The starting design was an antibody Fv modelled against replication factor A protein 3 from Mucorales, possibly a single domain of that protein.

Target sequence: MDKPTPRINSSLREKYIGQTVRVIGKLVSLSGDTAVLESTDNGQILVHVNGESRWGTDYIEVIGQVEPDFTLKEFKTTNLGNDFS

Starting design: VH: EVQLVESGGGLVQPGGSLRLSCVASGLDLGTSILSWVRQAPGKGLEWVSAIDVFRDKTYYSDSVKGRFTISRDSSMNTLYLQMDSLRVEDTAVYFCARLEPRQGTSPNNVAFFFEYWGQGTLVTVSS VL: QSVVTQPPSVSAAPGQKVTISCSGGSFLGPRYTVSWYQQLPGTAPKLLIYDNSKRPSGIPDRFSGSKSGTSATLDITGLQTGDEADYYCGTFDFSTFETVFGGGTKLTVL

Computed backbone of the complex, before any changes:
């Protein structure tokens, strides 16, 4: 019954409001509970960090819900390393 | 309620050293992007240095690289700027500021800006 | 070297409007947003505008900003003597973590 969580880029978020998505991006910054990723289409995504996610590499996959203001509410992160392409 | 307070400015001779401090209250420095911005007398604003505290990455303008070191002590909620090999052209008011990200009107853009500034501390480099 | 240009000064009478321009090569792309800062004499800069046109809480709507093509503008209407200050535009460069400021514009209210 589980449908695959779609992997999207920054520009596609408008079509997925209220849905859980996967986004790969390069970590630009983490400030307070707010992270900024640069997506594969060079768009920037503001992520509300949830819990004690370990943001340990430059490239991160985030699973989260797209909010009406286009931010991502983070559920899970996966570190992808520093040399992702 | 948010305050940034700089200290440690003063008069120093060329070639000397100073350490500036910026103490924060009402915000957590532990995951902040913090910057030093300076302003020479009668001149404009000049970015000096930044630290991405979470990733422990530091950045410097070319004019100070190799002479200035930005660091922090999260247990004391304090940002530092160690200034070595000071020159007359380093004479300025030094401001501490926190970089803020906000979701922009466009979904693909995040705005970055300085919402919180200290009042500055004066460094005078003179013989 | 910063390539962000502002007029060095502008002036107008109380109650009138001024426009302060901000232009430069690299921050003209769609990825950049512009912020504006007011610096009253002897004080720290204060944020007036972020994300090209948004006002933080407490900034009156007689301050407005826009960005179009290769430039950004700050408009100030209903000028007051208390608006006499230096005004700076700024952009953030994600790759260097540098904030690039314009050279500043001195507003005189005559």
């Amino acid at each position: 019954m589980d449908k695959p969580t779609p992997r999207i880029n920054s520009s596609l978020r408008e079509k997925y409001i209220g849905q859980t998505v996967r986004v790969i991006g390069k970590l630009v910054s983490l400030s307070g509970d707010t992270a900024v990723l640069e997506s594969t289409d060079n768009g920037q995504i503001l992520v509300h960090v949830n819990g004690e996610s370990r943001w340990g590499t430059d490239y991160i996959e985030v699973i989260g819900q797209v909010e009406p203001d286009f931010t991502l509410k983070e559920f899970k992160t996966t570190n992808l390393g520093n040399d992702f392409s | 309620e948010v305050q940034l307070v700089e200290s440690g400015g003063g008069l120093v001779q060329p070639g000397g050293s100073l350490r500036l401090s910026c103490v924060a209250s009402g915000l957590d420095l532990g995951t902040s992007i913090l910057s030093w911005v300076r302003q020479a007398p009668g001149k404009g604003l000049e970015w000096v240095s930044a630290i991405d505290v979470f990733r422990d990455k530091t950045y410097y303008s070319d004019s100070v690289k190799g002479r200035f070191t930005i660091s922090r002590d999260s247990s004391m909620n304090t940002l530092y700027l160690q200034m070595d090999s000071l020159r007359v052209e380093d004479t300025a008011v030094y401001f501490c500021a926190r970089l803020e990200p906000r979701q922009g009107t466009s979904p693909n853009n995040v705005a970055f800006f300085f919402e919180y500034w200290g009042q500055g501390t004066l460094v005078t480099v003179s013989s | 070297q910063s390539v962000v240009t502002q007029p060095p000064s502008v002036s107008a009478a109380p109650g009138q409007k001024v426009t302060i321009s901000c232009s430069g090569g690299s921050f003209l792309g769609p990825r950049y947003t512009v912020s504006w800062y007011q610096q009253l004499p002897g004080t720290a800069p204060k944020l007036l505008i972020y994300d090209n046109s948004k006002r933080p809480s407490g900034i009156p709507d007689r301050f407005s900003g826009s960005k179009s093509g290769t430039s950004a503008t700050l408009d100030i209407t209903g000028l007051q003597t208390g608006d006499e200050a230096d005004y700076y535009c700024g952009t953030f460069d994600f790759s260097t973590f540098e904030t690039v400021f314009g050279g500043g514009t001195k507003l005189t209210v005559l």

All structures and outcomes here were predicted rather than measured, and real binding may differ. H: and L: mark the binder's heavy and light chains, target residues have no prefix, and numbering is sequential along each chain.

CDR-H1 and CDR-H2 sat along the target's Leu27–Gly32 strand and loop, with H:Arg55 and H:Lys57 forming salt bridges to Asp58. CDR-H3 reached across Val36, Gln44 and Leu46 to the Ser10–Glu14 helix. From the light chain, L:Arg31 paired with Glu38 and L:Phe94 leaned on Gln44.

## Candidate 1: H:Thr31Arg

With H:Thr31Arg made, predicted binding was comparable, so the starting design remained the parent sequence. Arginine kept threonine's hydrogen bonds to the Gly32 backbone and traded contact with Ser31 for Leu30. Elsewhere, the H:Arg55 salt bridge to Asp58 disappeared without evident net cost.

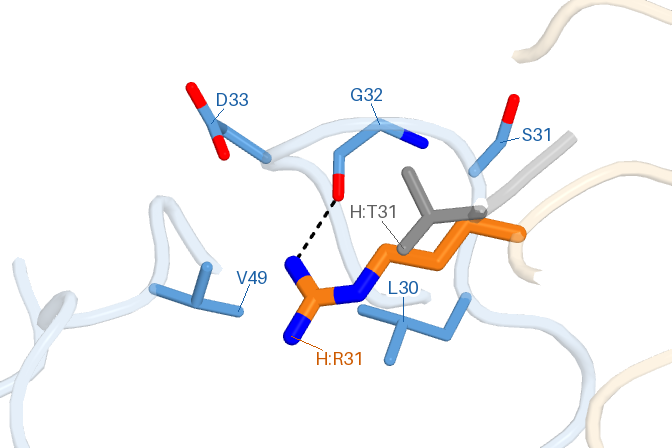
H:Thr31Arg beside Leu30, Ser31 and Gly32, with the old side chain gray, the new one orange and target residues blue. Each close-up shows one of several predicted models, with close polar atoms joined by dashes; a bond that most other predictions lack is treated as absent in the text.

## Candidate 2: L:Phe94Gln

The computed effect of L:Phe94Gln was neither stronger nor weaker binding, and it was not kept. A hydrogen bond to Gln44 replaced the ring's packing there. H:Gln103 gained hydrogen bonds to Arg13 and the Leu46 backbone, while L:Arg31 lost its salt bridge to Glu38, so gains and losses may have cancelled.

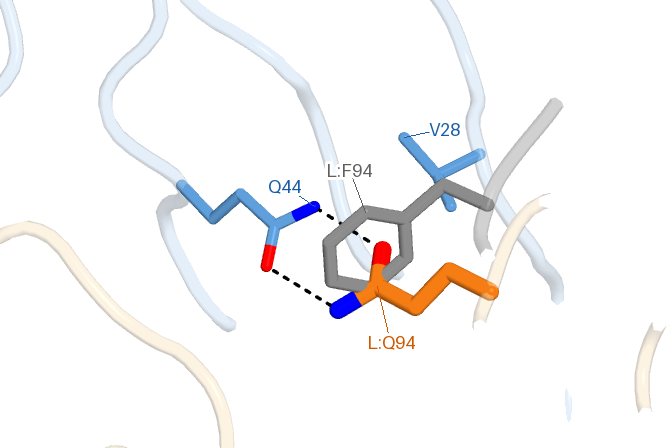
L:Phe94Gln with Val28 and Gln44.

## Candidate 3: H:Pro107Trp

Calculations indicated that H:Pro107Trp strongly disfavored complex formation, and it was dropped. This CDR-H3 proline had rested against Glu14 and Phe70, its backbone hydrogen-bonded to Arg13. The variant could not be placed reliably, perhaps because tryptophan added bulk while removing proline's restraint on the loop.

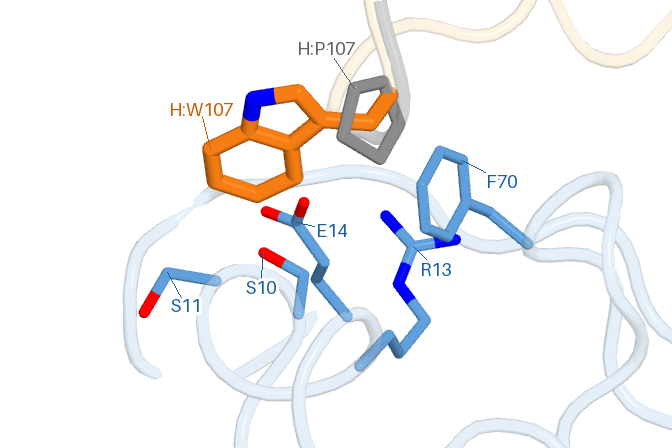
H:Pro107Trp with Arg13, Glu14 and Phe70.

## Candidate 4: H:Arg55Tyr

In the model, H:Arg55Tyr performed far worse than the parent sequence, which stayed unchanged. The CDR-H2 arginine had hydrogen-bonded to the backbone of Leu27 and Val28 and paired with Asp58. Tyrosine lacks its charge and branched set of donors, and no dependable binding mode emerged. Since candidate 1 tolerated losing the salt bridge, the backbone bonds may have mattered more.

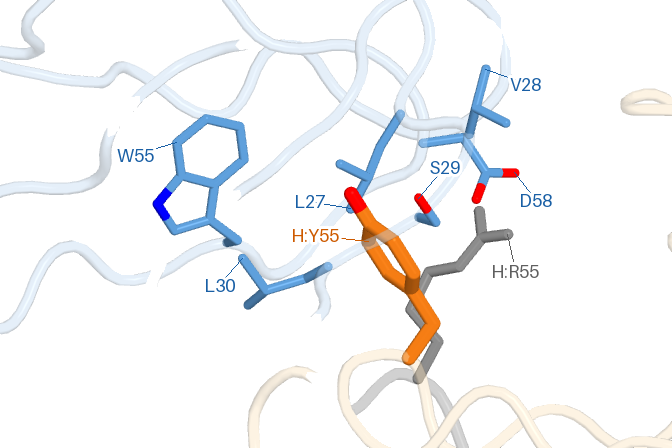
H:Arg55Tyr laid onto the parent's pose, near Leu27, Val28 and Asp58.

## Candidate 5: H:Ser32Tyr

With H:Ser32Tyr applied, predicted binding was enhanced, and this became the parent sequence. Serine in CDR-H1 had only grazed Leu30 and Ser31, whereas tyrosine lay against Ser31 and Gly32. Such small residues leave the backbone accessible, which plausibly suited a flat ring. H:Thr31 also gained a hydrogen bond to the Leu30 backbone, although H:Pro101 lost its packing against Val36.

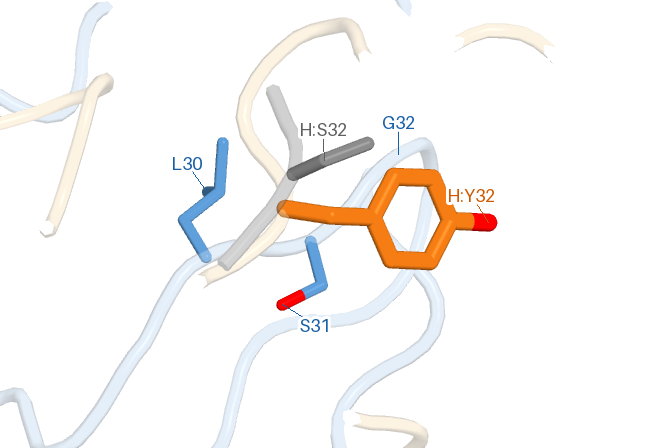
H:Ser32Tyr with Leu30, Ser31 and Gly32.

## Candidate 6: H:Pro101Thr + H:Phe112Leu

When H:Pro101Thr + H:Phe112Leu was made, binding was expected to be poorer, and neither mutation was kept. In CDR-H3, proline had sat against Ser31 and phenylalanine against Val36. Threonine merely brushed Thr34, Val36 and Leu46, and leucine made no lasting contact. Lost packing was a likely cause, but the mutations' shares could not be separated.

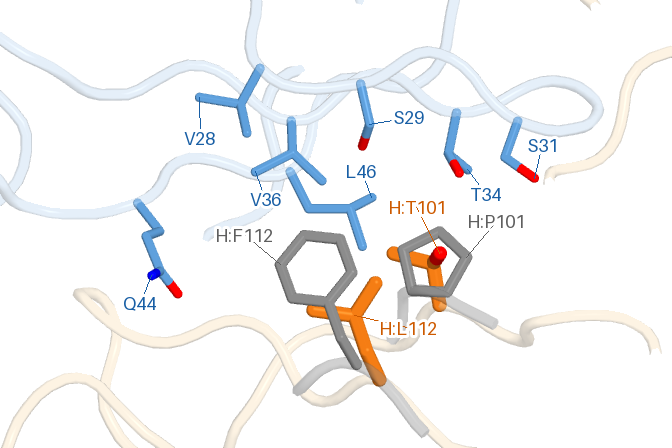
H:Pro101Thr + H:Phe112Leu with Ser31, Thr34, Val36 and Leu46.

## Candidate 7: H:Tyr32Leu + H:Gln103His

The predicted effect of H:Tyr32Leu + H:Gln103His was much weaker binding, so the pair was discarded. It removed the ring covering Ser31 and Gly32 along with the CDR-H3 glutamine that touched Thr71. The resulting complex was too uncertain to interpret, and either mutation could have been responsible.

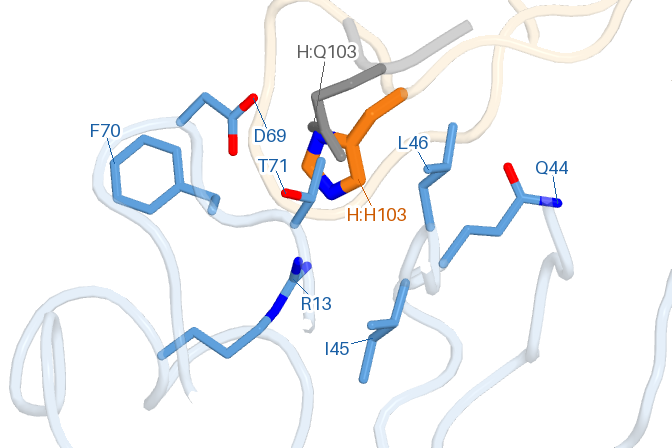
H:Gln103His laid onto the parent's pose, near Leu46, Phe70 and Thr71.

## Candidate 8: H:Val110Leu

Calculations indicated that H:Val110Leu heavily disfavored the complex, and valine stayed. It had nestled among Val36, Gln44 and Leu46, with a backbone hydrogen bond to Gln44. Leucine gave no trustworthy placement. Although also hydrophobic, it is longer and lacks valine's beta branching, so it may have crowded the patch or altered the CDR-H3 backbone.

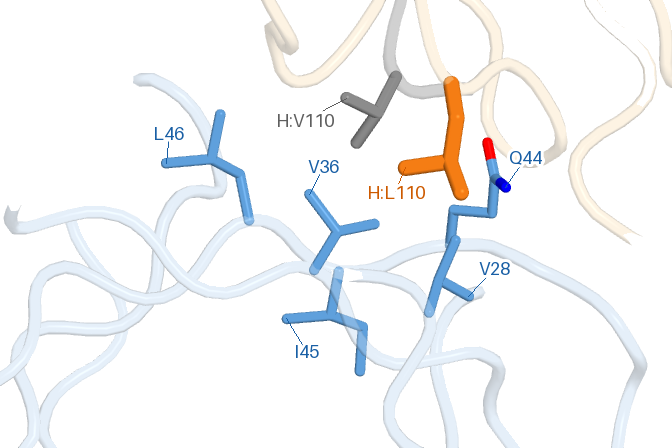
H:Val110Leu laid onto the parent's pose, near Val36, Gln44 and Leu46.

## Candidate 9: L:Phe97Val

The L:Phe97Val variant was predicted to perform worse than the parent sequence and was set aside. The CDR-L3 phenylalanine had only skimmed Val28, and valine had no consistent contact. So small a contact change did not readily explain the result.

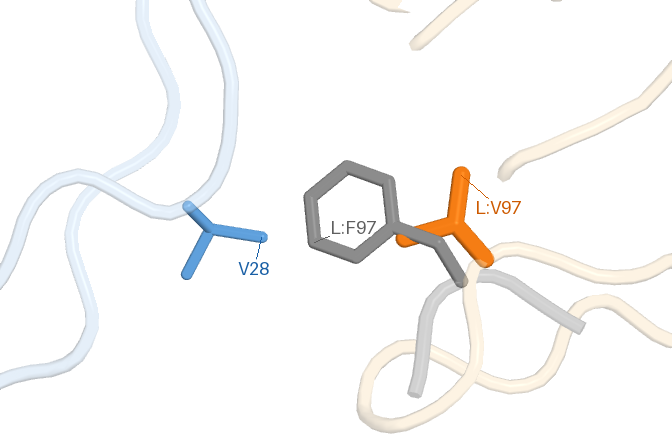
L:Phe97Val with Val28.

## Candidate 10: H:Phe112Thr

With H:Phe112Thr applied, modelled binding was sharply reduced, and the parent sequence stood. Phenylalanine had covered Val36, whereas the variant had no well-defined position on the target. A small polar side chain probably could not replace that hydrophobic cover, consistent with leucine losing the contact in candidate 6.

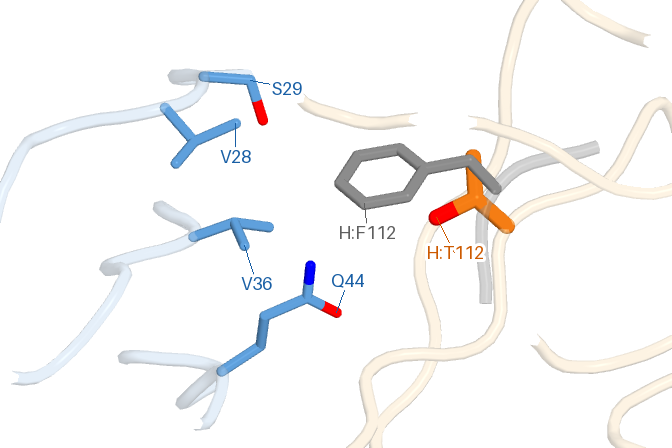
H:Phe112Thr with Val28, Ser29, Val36 and Gln44.

## Candidate 11: H:Pro107Asp

Once H:Pro107Asp was made, predicted binding was far poorer, so proline was retained. It had met Phe70 and bonded through its backbone to Arg13. Aspartate might have paired with that arginine, yet the model settled on no reliable complex. With tryptophan faring similarly, proline's compact, rigid shape seemed the important feature.

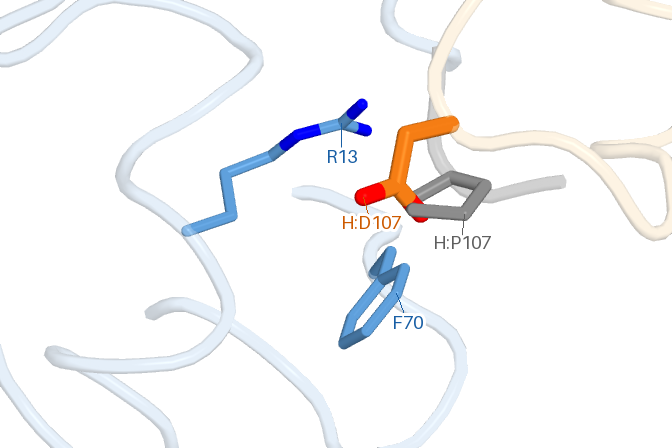
H:Pro107Asp with Arg13 and Phe70.

## Candidate 12: H:Asn108His + H:Phe112Arg

The expected effect of H:Asn108His + H:Phe112Arg was much weaker binding, and both were rejected. Asparagine had bridged helix and strand through hydrogen bonds to Ser10 and the backbones of Ser11 and Gln44. The variant's geometry was unresolved. Replacing the ring beside Val36 with a charge could have sufficed, so histidine's own effect remained unknown.

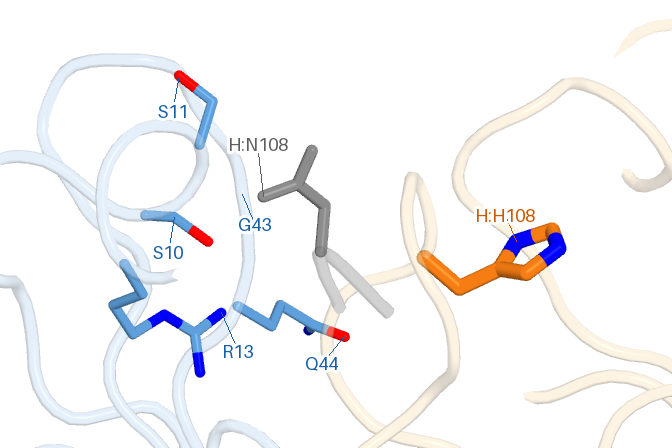
H:Asn108His laid onto the parent's pose, near Ser10, Ser11 and Gln44.

## Candidate 13: H:Tyr32Asp

By calculation, H:Tyr32Asp greatly disfavored complex formation, and tyrosine stayed. The ring against Ser31 and Gly32 was gone, and no credible arrangement replaced it. Aspartate offers little packing surface and is costly to strip of water, which may have made it unsuitable beside these uncharged residues.

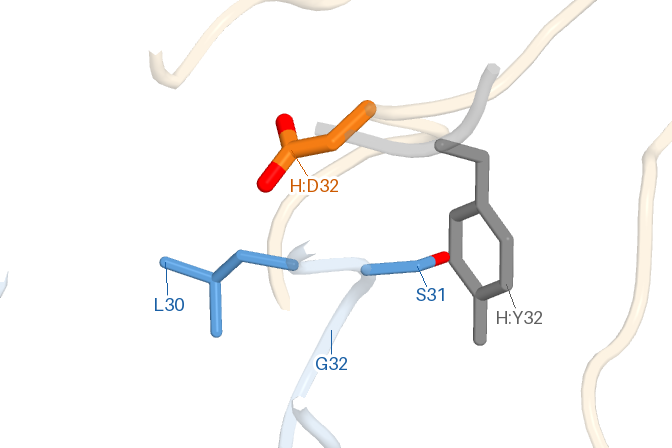
H:Tyr32Asp with Leu30, Ser31 and Gly32.

## Candidate 14: H:Val53Gly

In the predictions, H:Val53Gly performed far better than the parent sequence and replaced it. Neither valine nor glycine at this CDR-H2 position touched the target persistently, so contacts did not explain the gain. Glycine permits backbone angles that valine resists and may have relaxed the loop.

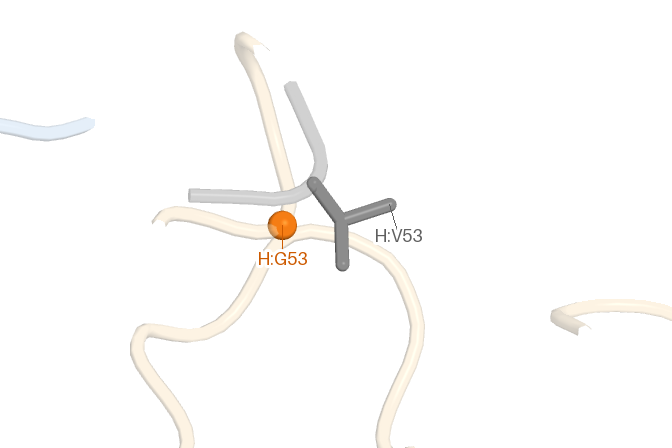
H:Val53Gly, with no target residue close enough to draw.

## Candidate 15: H:Ile33Asp + H:Phe54Arg

With H:Ile33Asp + H:Phe54Arg applied, computed binding was enhanced, and both entered the parent sequence. Isoleucine had simply leaned on Ser29, whereas aspartate hydrogen-bonded to it and, through its own backbone, to Ser31. Phenylalanine had touched Leu27, Leu30 and Trp55. Of these, arginine kept only Leu30, but it bonded to the backbones of Leu30 and Gly32.

H:Asp52 and H:Gly53 also gained hydrogen bonds to the Leu30 backbone, while H:Thr31 lost its bond there and H:Pro101 lost its packing against Ser31. The new polar network plausibly outweighed the losses, though neither mutation was tested alone.

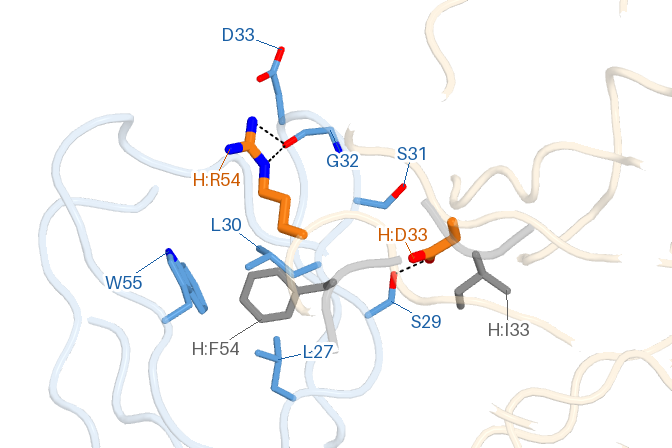
H:Ile33Asp + H:Phe54Arg with Ser29, Leu30, Ser31, Gly32 and Trp55.

## What this target wanted

The best design carried H:Ser32Tyr + H:Ile33Asp + H:Val53Gly + H:Phe54Arg. It was predicted to bind far better than the start, with a confidently modelled interface.

Final design: VH: EVQLVESGGGLVQPGGSLRLSCVASGLDLGTYDLSWVRQAPGKGLEWVSAIDGRRDKTYYSDSVKGRFTISRDSSMNTLYLQMDSLRVEDTAVYFCARLEPRQGTSPNNVAFFFEYWGQGTLVTVSS VL: QSVVTQPPSVSAAPGQKVTISCSGGSFLGPRYTVSWYQQLPGTAPKLLIYDNSKRPSGIPDRFSGSKSGTSATLDITGLQTGDEADYYCGTFDFSTFETVFGGGTKLTVL

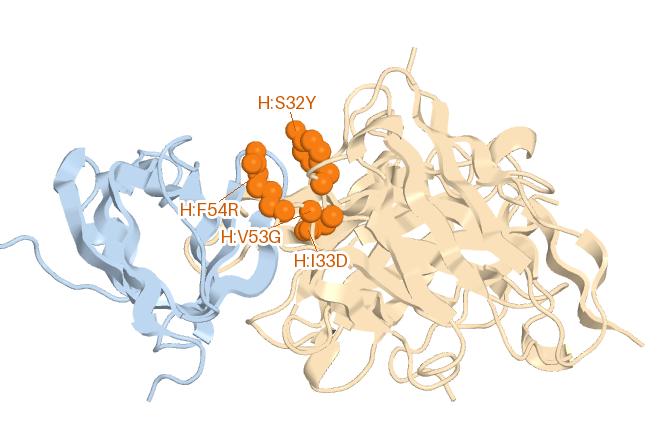
The whole final complex, with the target pale blue, the binder pale orange and side chains that differ from the start as orange spheres.

Along Leu27–Gly32, the predictions favored hydrogen bonding, especially to the target backbone: arginine at H:55, and aspartate at H:33 together with arginine at H:54. They also favored a tyrosine ring at H:32 and glycine at H:53.

In CDR-H3, they favored the original fit: rigid H:Pro107 by Phe70, compact H:Val110 among Val36, Gln44 and Leu46, and aromatic H:Phe112 on Val36. The small amide of H:Asn108 bonded to the helix, though it was never changed alone. In the light chain, phenylalanine was preferred to valine at L:97, while L:94 tolerated glutamine.

The changes to avoid, by these predictions, were replacing H:Pro107, lengthening H:Val110, swapping H:Arg55 for tyrosine, and trading the rings at H:32 or H:112 for small polar side chains.